# Fitting a minibinder to a META domain

The binder covers the exposed edge of a β-strand and the adjoining sheet face on a META domain-containing protein from Micrococcaceae. The edge offers backbone hydrogen bonds, while the face mixes hydrophobic and charged side chains.

Target sequence: MRGTDATGEVAWLGTDPLTVSSRKANGEWTLFVHTPCNYLQVAVSVQNDVLTQLWRMVSDRGCQEPTDDYQAWTEQLFEQPVQWKLDGDTLTLRNSHATIELKES

Starting binder, 73 residues: GPPTLAELLAEYEGLLSLPEEERERREAALFARMVEAAKAEGINVRFVPRPNGTPPARLEDLFEFFRNLLKAQ

Folding the sequences together gives this model.
């Protein structure tokens, strides 16, 4: 996977990738996001090409730097609406915080 | 000693065969024990609600969270 933010290429995503999966139940979508050290479960509203966080649960395992920063960076993505696009087998998630490209999840 | 988070998840799975009223009562108590077991294993759980007072996660979502957390280990 690859990602960029205001600093440019986010190198740790190449070595310690996020995994994202989803489930739809009772008309609601939930994203399951594994970071290098912790885990997020994010309930989202999907309207057109935009995901809006409804709530999330986050594990907060005490991890050493820099993986604590990776967790915070990932949570910031969902603090604002996220535009999604599926192009072939590539899923792109984008907002003002970052752009992430995922393949073959 | 006190039960592990994994043991408590197995107990939750066993509750699925109970009548709904009995299951609901036991689930609430079991969830509190699971949170304590997670803390004892060095894992704190944080809930971030949406700004406009969206209803909280359902109990089944909370159990799903812990199940998936253990799979990540």
């Amino acid at each position: 996977m690859r990602g960029t933010d205001a600093t440019g290429e986010v190198a740790w995503l190449g070595t310690d990738p996020l995994t994202v999966s989803s489930r739809k139940a009772n008309g609601e979508w939930t994203l399951f996001v594994h970071t290098p050290c912790n885990y997020l479960q994010v309930a989202v509203s999907v309207q057109n090409d935009v995901l809006t966080q409804l709530w999330r649960m986050v594990s907060d395992r005490g991890c050493q730097e820099p993986t604590d920063d990776y967790q915070a960076w990932t949570e910031q993505l969902f603090e604002q609406p996220v535009q999604w696009k599926l192009d072939g087998d590539t899923l792109t998630l984008r907002n003002s915080h970052a752009t992430i490209e995922l393949k073959e999840s | 000693g006190p039960p592990t988070l994994a043991e408590l998840l197995a107990e939750y799975e066993g509750l699925l065969s109970l009548p709904e009223e009995e299951r609901e009562r036991r689930e609430a108590a079991l969830f509190a024990r699971m949170v304590e077991a997670a803390k004892a294993e060095g894992i704190n759980v944080r809930f971030v609600p949406r700004p406009n007072g969206t209803p909280p996660a359902r109990l089944e979502d909370l159990f799903e969270f812990f199940r998936n957390l253990l799979k990540a280990q």

Initially, the binder's strand pairs with the target between Leu54 and Asp60, and its third helix lies across the target's Tyr39, Gln41, Trp55 and Met57. All structures and effects on binding described here are computed, and none has been measured. Each candidate changes the incumbent, the best binder so far, and is compared with it.

## 1. A57D, F65W and L69F

The binder's loop residue Ala57 touches target Trp55. In the third helix, Phe65 lies against target Tyr39, Gln41 and Met57 through Ser59, and Leu69 meets Ser59.

Predicted binding is much weaker, so the starting design stays. No reliable placement emerges. Crowding by larger rings or a charge beside Trp55 could be responsible.

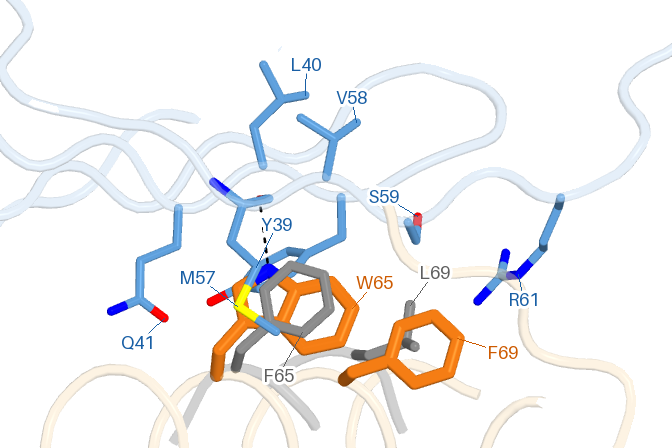
F65W and L69F near target Tyr39, Met57 and Ser59, with old side chains gray, new ones orange and target residues blue. Each close-up shows one of several predicted models, with close polar atoms joined by dashes; the discussion ignores those that don't recur across predictions.

## 2. L69Y

Only Leu69, the helical residue resting on target Ser59, changes here.

The change is predicted to be harmless but no improvement, and is not kept. Tyrosine touches target Tyr39 and Ser59 and hydrogen-bonds to Arg61. Meanwhile, binder Phe47 and Leu62 lose contacts with target Trp55 and Met57, respectively, perhaps offsetting the gains.

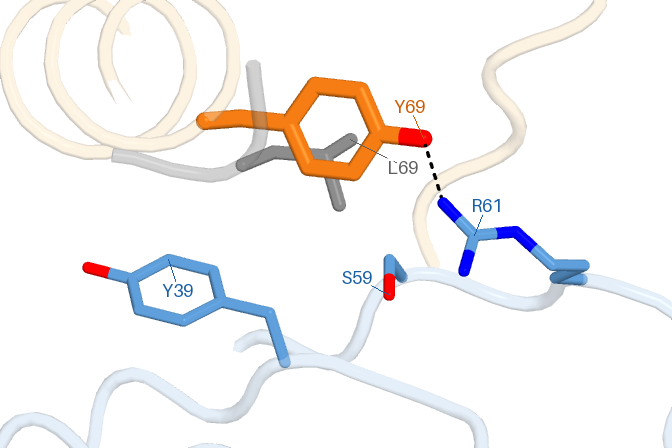
L69Y beside target Tyr39, Ser59 and Arg61.

## 3. P49V, R50F and D61I

Pro49, in the binder's strand, grazes target Leu54 and Trp55. The following Arg50 touches Leu54 and bonds to its backbone. Helical Asp61 forms a salt bridge with target Arg23, hydrogen-bonds through backbone to Gln41 and touches Trp55.

This candidate comes out ahead in the prediction and becomes the incumbent. Val49 contacts target Trp55, Phe50 spans Gln53 through Arg56, and Ile61 meets Arg23, Thr30 and Trp55. Both backbone bonds survive. Hydrophobic cover around the tryptophan plausibly outweighs the lost salt bridge, though no single change can be credited.

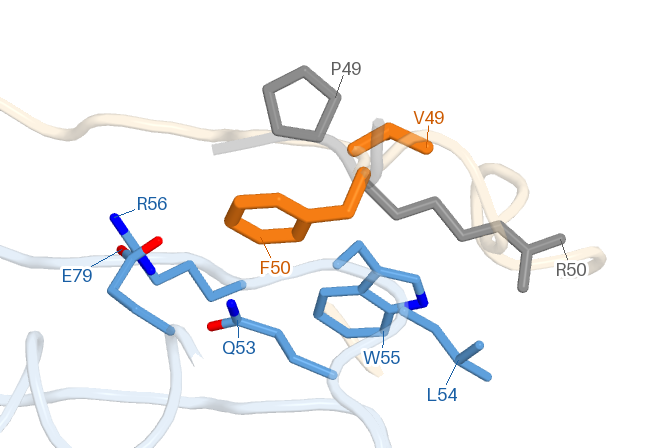
R50F and P49V along target Gln53 through Arg56.

## 4. V49L

The binder's Val49 sits at the end of the strand, against target Trp55.

Predicted binding is essentially unchanged, and valine stays. Leucine only skims target Leu54 and Trp55, suggesting that close contact here matters little.

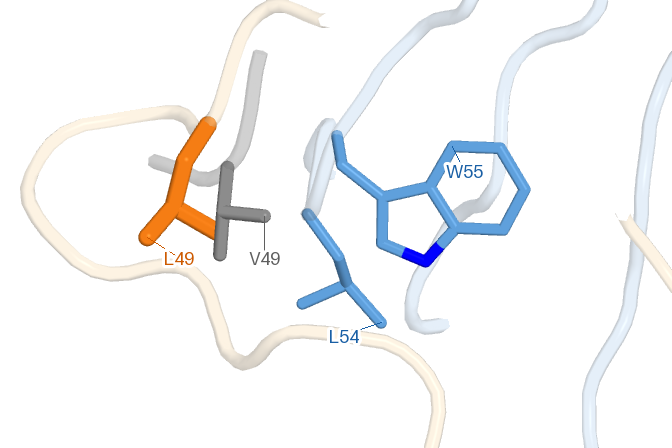
V49L next to target Leu54 and Trp55.

## 5. F50Y, R58V and E60K

In the binder's loop, Phe50 covers target Gln53 through Arg56, and Arg58 brushes Asn26. Helical Glu60 has no lasting target partner.

The combination is computed to be unfavorable and is dropped. Tyr50 hydrogen-bonds to target Gln53, Arg56 and Glu79 but leaves Trp55, while Val58 and Lys60 make no stable contact. The new bonds may not repay the cost of displacing water, or the other changes may disturb the binder itself.

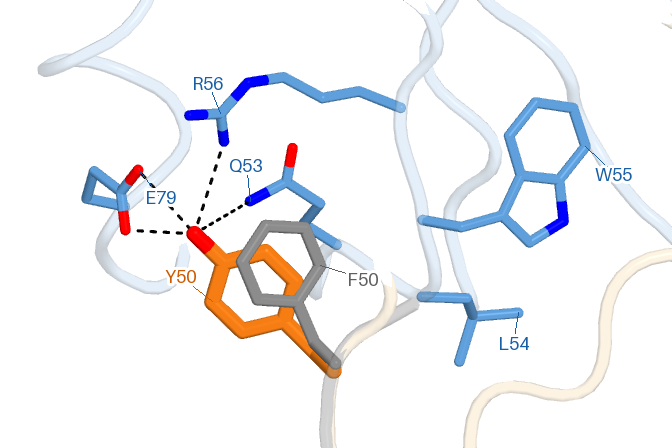
F50Y near target Gln53, Arg56 and Glu79.

## 6. F47R, E64G and L69E

The binder's strand residue Phe47 rests on target Trp55 and Met57. In the helix, Glu64 pairs with target Arg23 and touches Phe32, while Leu69 lies just within reach of Ser59 and Arg61.

These changes are expected to hurt greatly, and the incumbent stands. The complex cannot be modelled with confidence. Charge on a hydrophobic patch, a lost salt bridge and a helix loosened by glycine are all possible causes.

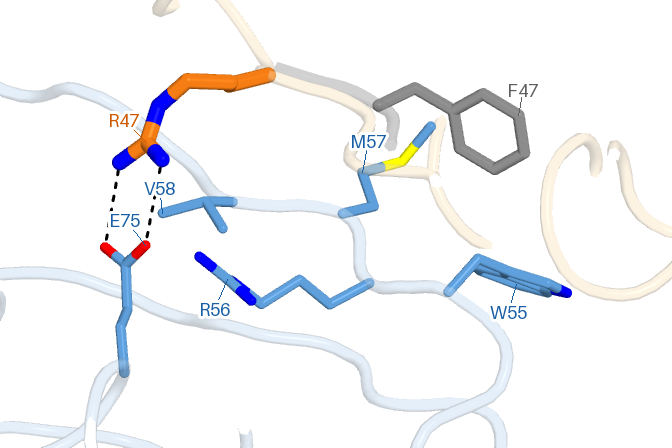
F47R beside target Trp55 and Met57.

## 7. I43V, F47V and L62R

Ile43, just before the binder's strand, contacts target Ser59 and Arg61. Strand residue Phe47 and helical Leu62 both touch target Trp55 and Met57.

The candidate comes out behind in the prediction and is discarded. Val43 keeps both partners, but Val47 and Arg62 retain only Met57, and binder Val49 and Phe50 also leave Trp55. Uncovering the tryptophan and putting charge beside the methionine may explain the loss.

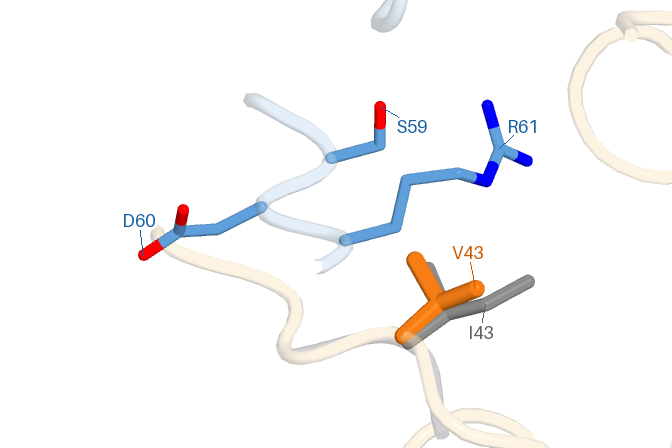
I43V near target Ser59 and Arg61.

## 8. F47V and V48E

These changes are neighbors in the binder's strand. Phe47 touches target Trp55 and Met57, and Val48 pairs with the backbone of target Arg56.

Predicted binding is stronger, and both changes carry forward. Val47 touches only Met57. Glu48 keeps the backbone bond, lies against Arg56 and forms a salt bridge with it, although binder Arg46 loses its bridge to target Glu75. An acid should suit this spot between arginines, but neither change is tested alone.

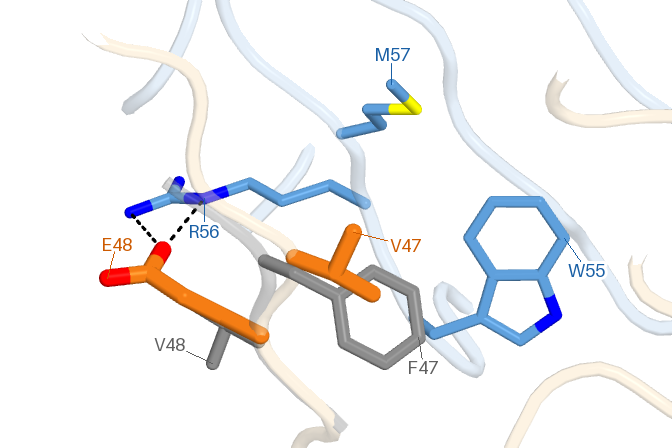
V48E and F47V opposite target Trp55, Arg56 and Met57.

## 9. I43V, R58I and N68V

The binder's loop residues Ile43 and Arg58 contact the target, the first at Ser59 and Arg61, the second at Asn26. Helical Asn68 touches and hydrogen-bonds to target Tyr39.

The set is predicted to be harmful and is rejected. Val43 keeps its contacts, Ile58 finds no regular partner, and Val68 touches Tyr39 without the hydrogen bond. Binder Glu64 also loses its salt bridge to target Arg23, so lost polar interactions are a plausible cause.

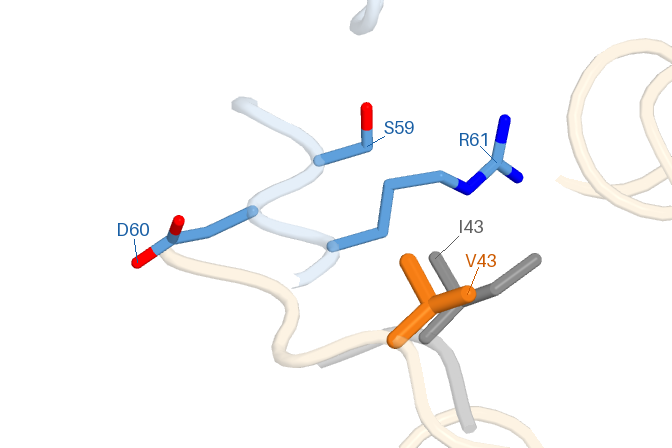
I43V alongside target Ser59, Asp60 and Arg61.

## 10. T54S

The binder's loop residue Thr54 makes only glancing contact with target Glu28, Leu54 and Trp55.

The prediction is about level, so threonine remains. Serine gains a backbone hydrogen bond with target Leu54, and binder Phe65 gains one to target Gln41. Extra modelled bonds evidently need not improve a design.

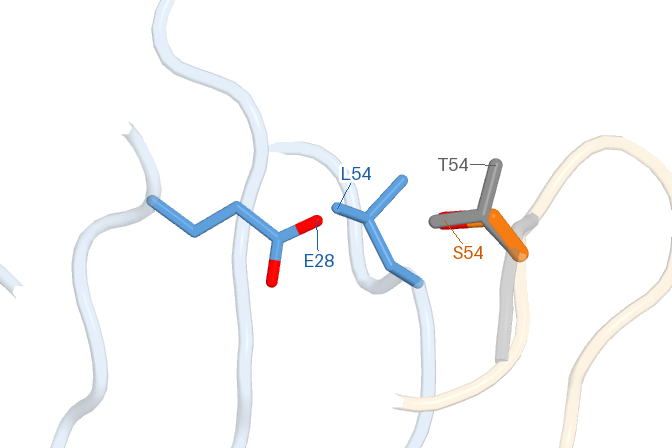
T54S near target Glu28 and Leu54.

## 11. R46A, G53F and I61K

The binder's strand residue Arg46 touches target Val58 and pairs with its backbone, close to the like-charged Arg56. Loop residue Gly53 grazes target Leu54. Helical Ile61 contacts target Arg23, Ala25, Phe32 and Trp55, with a backbone bond to Gln41.

Together they are computed to be strongly unfavorable, and none is kept. No dependable bound arrangement is found. Lysine might be repelled by Arg23, but losing the glycine's flexibility or Arg46's contact could also matter.

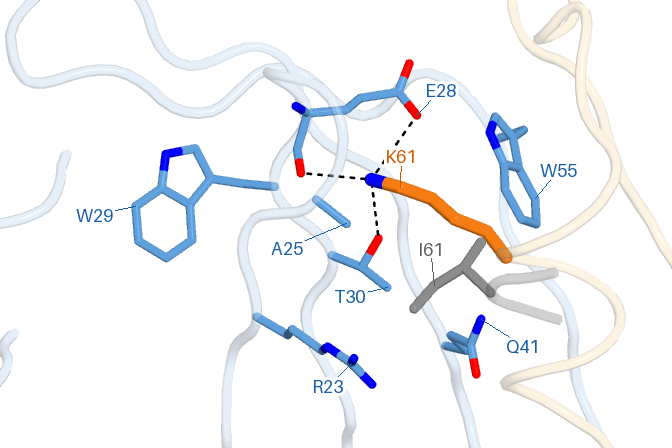
I61K among target Arg23, Ala25 and Trp55.

## 12. F50R

Phe50, just past the binder's strand, touches target Gln53, Trp55 and Arg56 and bonds to the backbone of Leu54.

Restoring the original arginine is expected to help, and this candidate becomes the incumbent. Arg50 keeps the backbone bond, contacts target Gln53, Leu54 and Arg56, and forms a salt bridge with Glu79, which it lacked in the starting design. That bridge probably outweighs repulsion from Arg56, perhaps eased by binder Glu48.

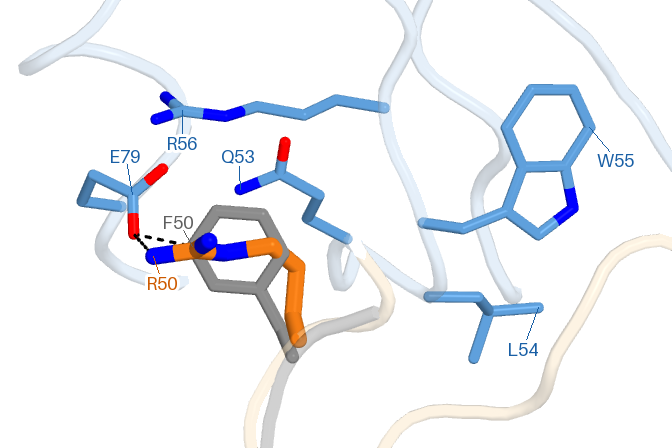
F50R near target Gln53, Arg56 and Glu79.

## 13. T54S, P55F and N68V

In the binder's loop, Thr54 now bonds to the backbone of target Leu54, and Pro55 brushes Glu28 and Trp55. Helical Asn68 rests on target Tyr39.

The candidate falls far behind in the prediction and is set aside. Ser54 loses the backbone bond, Phe55 has no persistent contact, and Val68 still touches Tyr39. Removing proline may loosen the loop, and valine is poorly suited to helices.

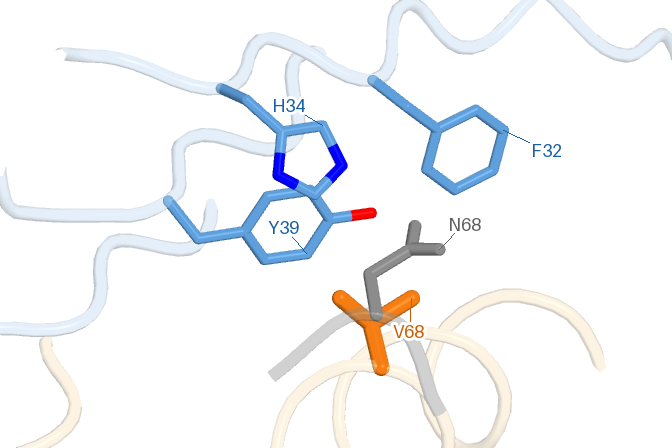
N68V near target Phe32, His34 and Tyr39.

## 14. R50F and N68V

The binder's loop residue Arg50 contacts target Gln53, Leu54 and Arg56 and pairs with Glu79. Asn68, in the helix, touches target Tyr39.

Predicted binding is weaker, leaving the incumbent in place. Phe50 keeps the backbone bond to target Leu54 but cannot form the salt bridge, while Val68 touches target Phe32 and Tyr39. The result fits candidate 12, although the valine's share is unknown.

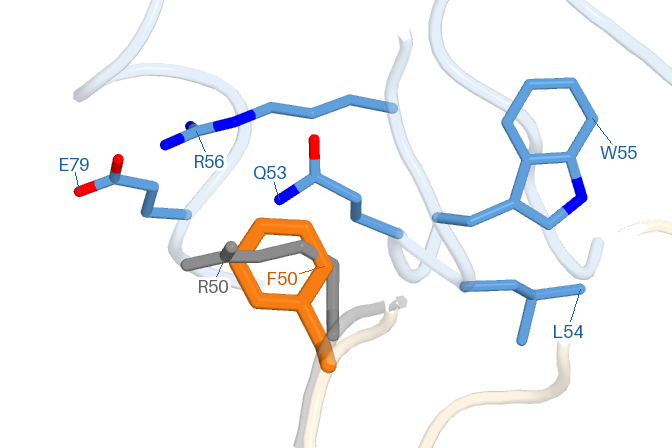
R50F beside target Gln53, Arg56 and Glu79.

## 15. T54S and R58I

Both positions lie in the binder's loop, where Thr54 bonds to the backbone of target Leu54 and Arg58 leans on target Asn26.

The pair is predicted to be very harmful and is not adopted. The binder's position on the target becomes uncertain. Since T54S alone was neutral in an earlier incumbent, suspicion falls on R58I, which puts a hydrophobic group by a polar target loop.

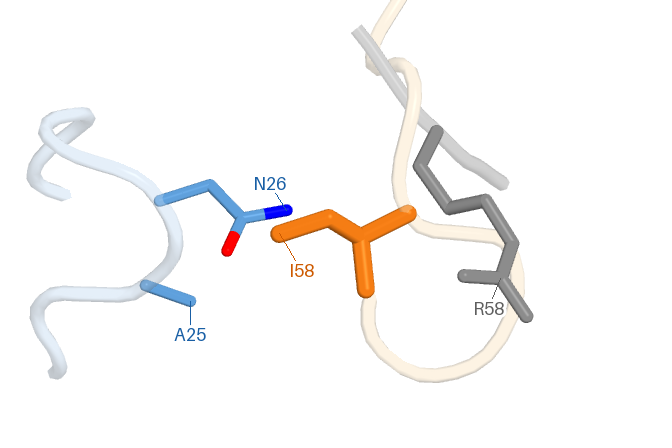
R58I near target Ala25 and Asn26.

## 16. I43V and P55F

On either side of the binder's strand, loop residue Ile43 touches target Arg61, and Pro55 skims target Glu28 and Trp55.

Predicted binding is far weaker, and the incumbent holds. Val43 shifts to target Ser59 and Phe55 contacts Trp55, while binder Glu48 approaches the like-charged target Glu79. These contacts hardly explain so large a loss, though loop distortion is possible.

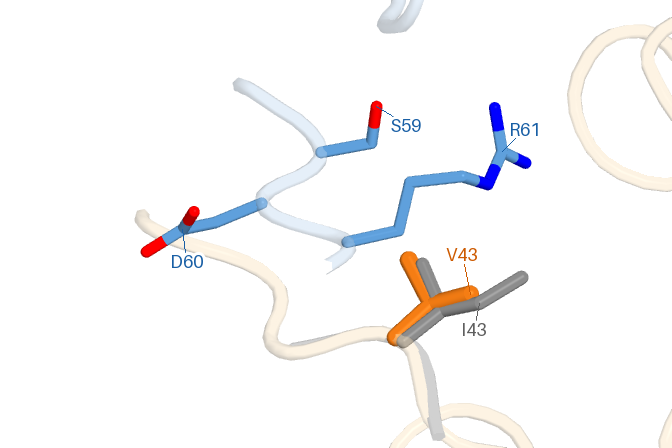
I43V next to target Ser59 and Arg61.

## What this target wants from a binder

The best design is candidate 12, which carries F47V, V48E, P49V and D61I, with arginine back at position 50. Its predicted binding is much stronger than that of the starting design, and its interface is modelled with confidence.

Final binder: GPPTLAELLAEYEGLLSLPEEERERREAALFARMVEAAKAEGINVRVEVRPNGTPPARLEILFEFFRNLLKAQ

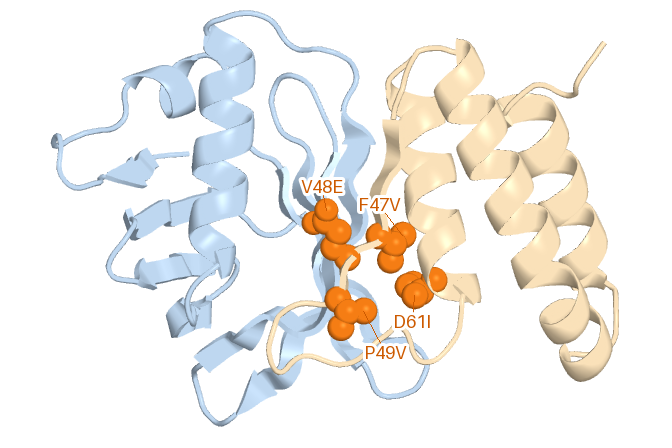
The final complex, with the target pale blue, the binder pale orange and side chains that differ from the start as orange spheres.

The predictions favor a strand-like edge in which binder positions 44, 46, 48 and 50 pair with the backbone of target Asp60, Val58, Arg56 and Leu54. Along it, they favor complementary charges, with Glu48 facing target Arg56 and Arg50 reaching target Glu79.

On the sheet face, they favor hydrophobic side chains. Binder Val45, Val47, Leu62, Phe65 and Phe66 gather around target Met57, and Ile61 and Leu62 cover target Trp55. At the rim, binder Glu64 pairs with target Arg23, Asn68 meets Tyr39, and Arg58 meets Asn26. Binder positions 49, 54 and 69 each tolerate a substitution without predicted gain.

The predictions discourage positive charge at binder positions 47, 61 and 62, hydrophobic replacements for Arg58, and the changes P55F, N68V and I43V. All of these were tried only in combinations, so each warning remains an inference.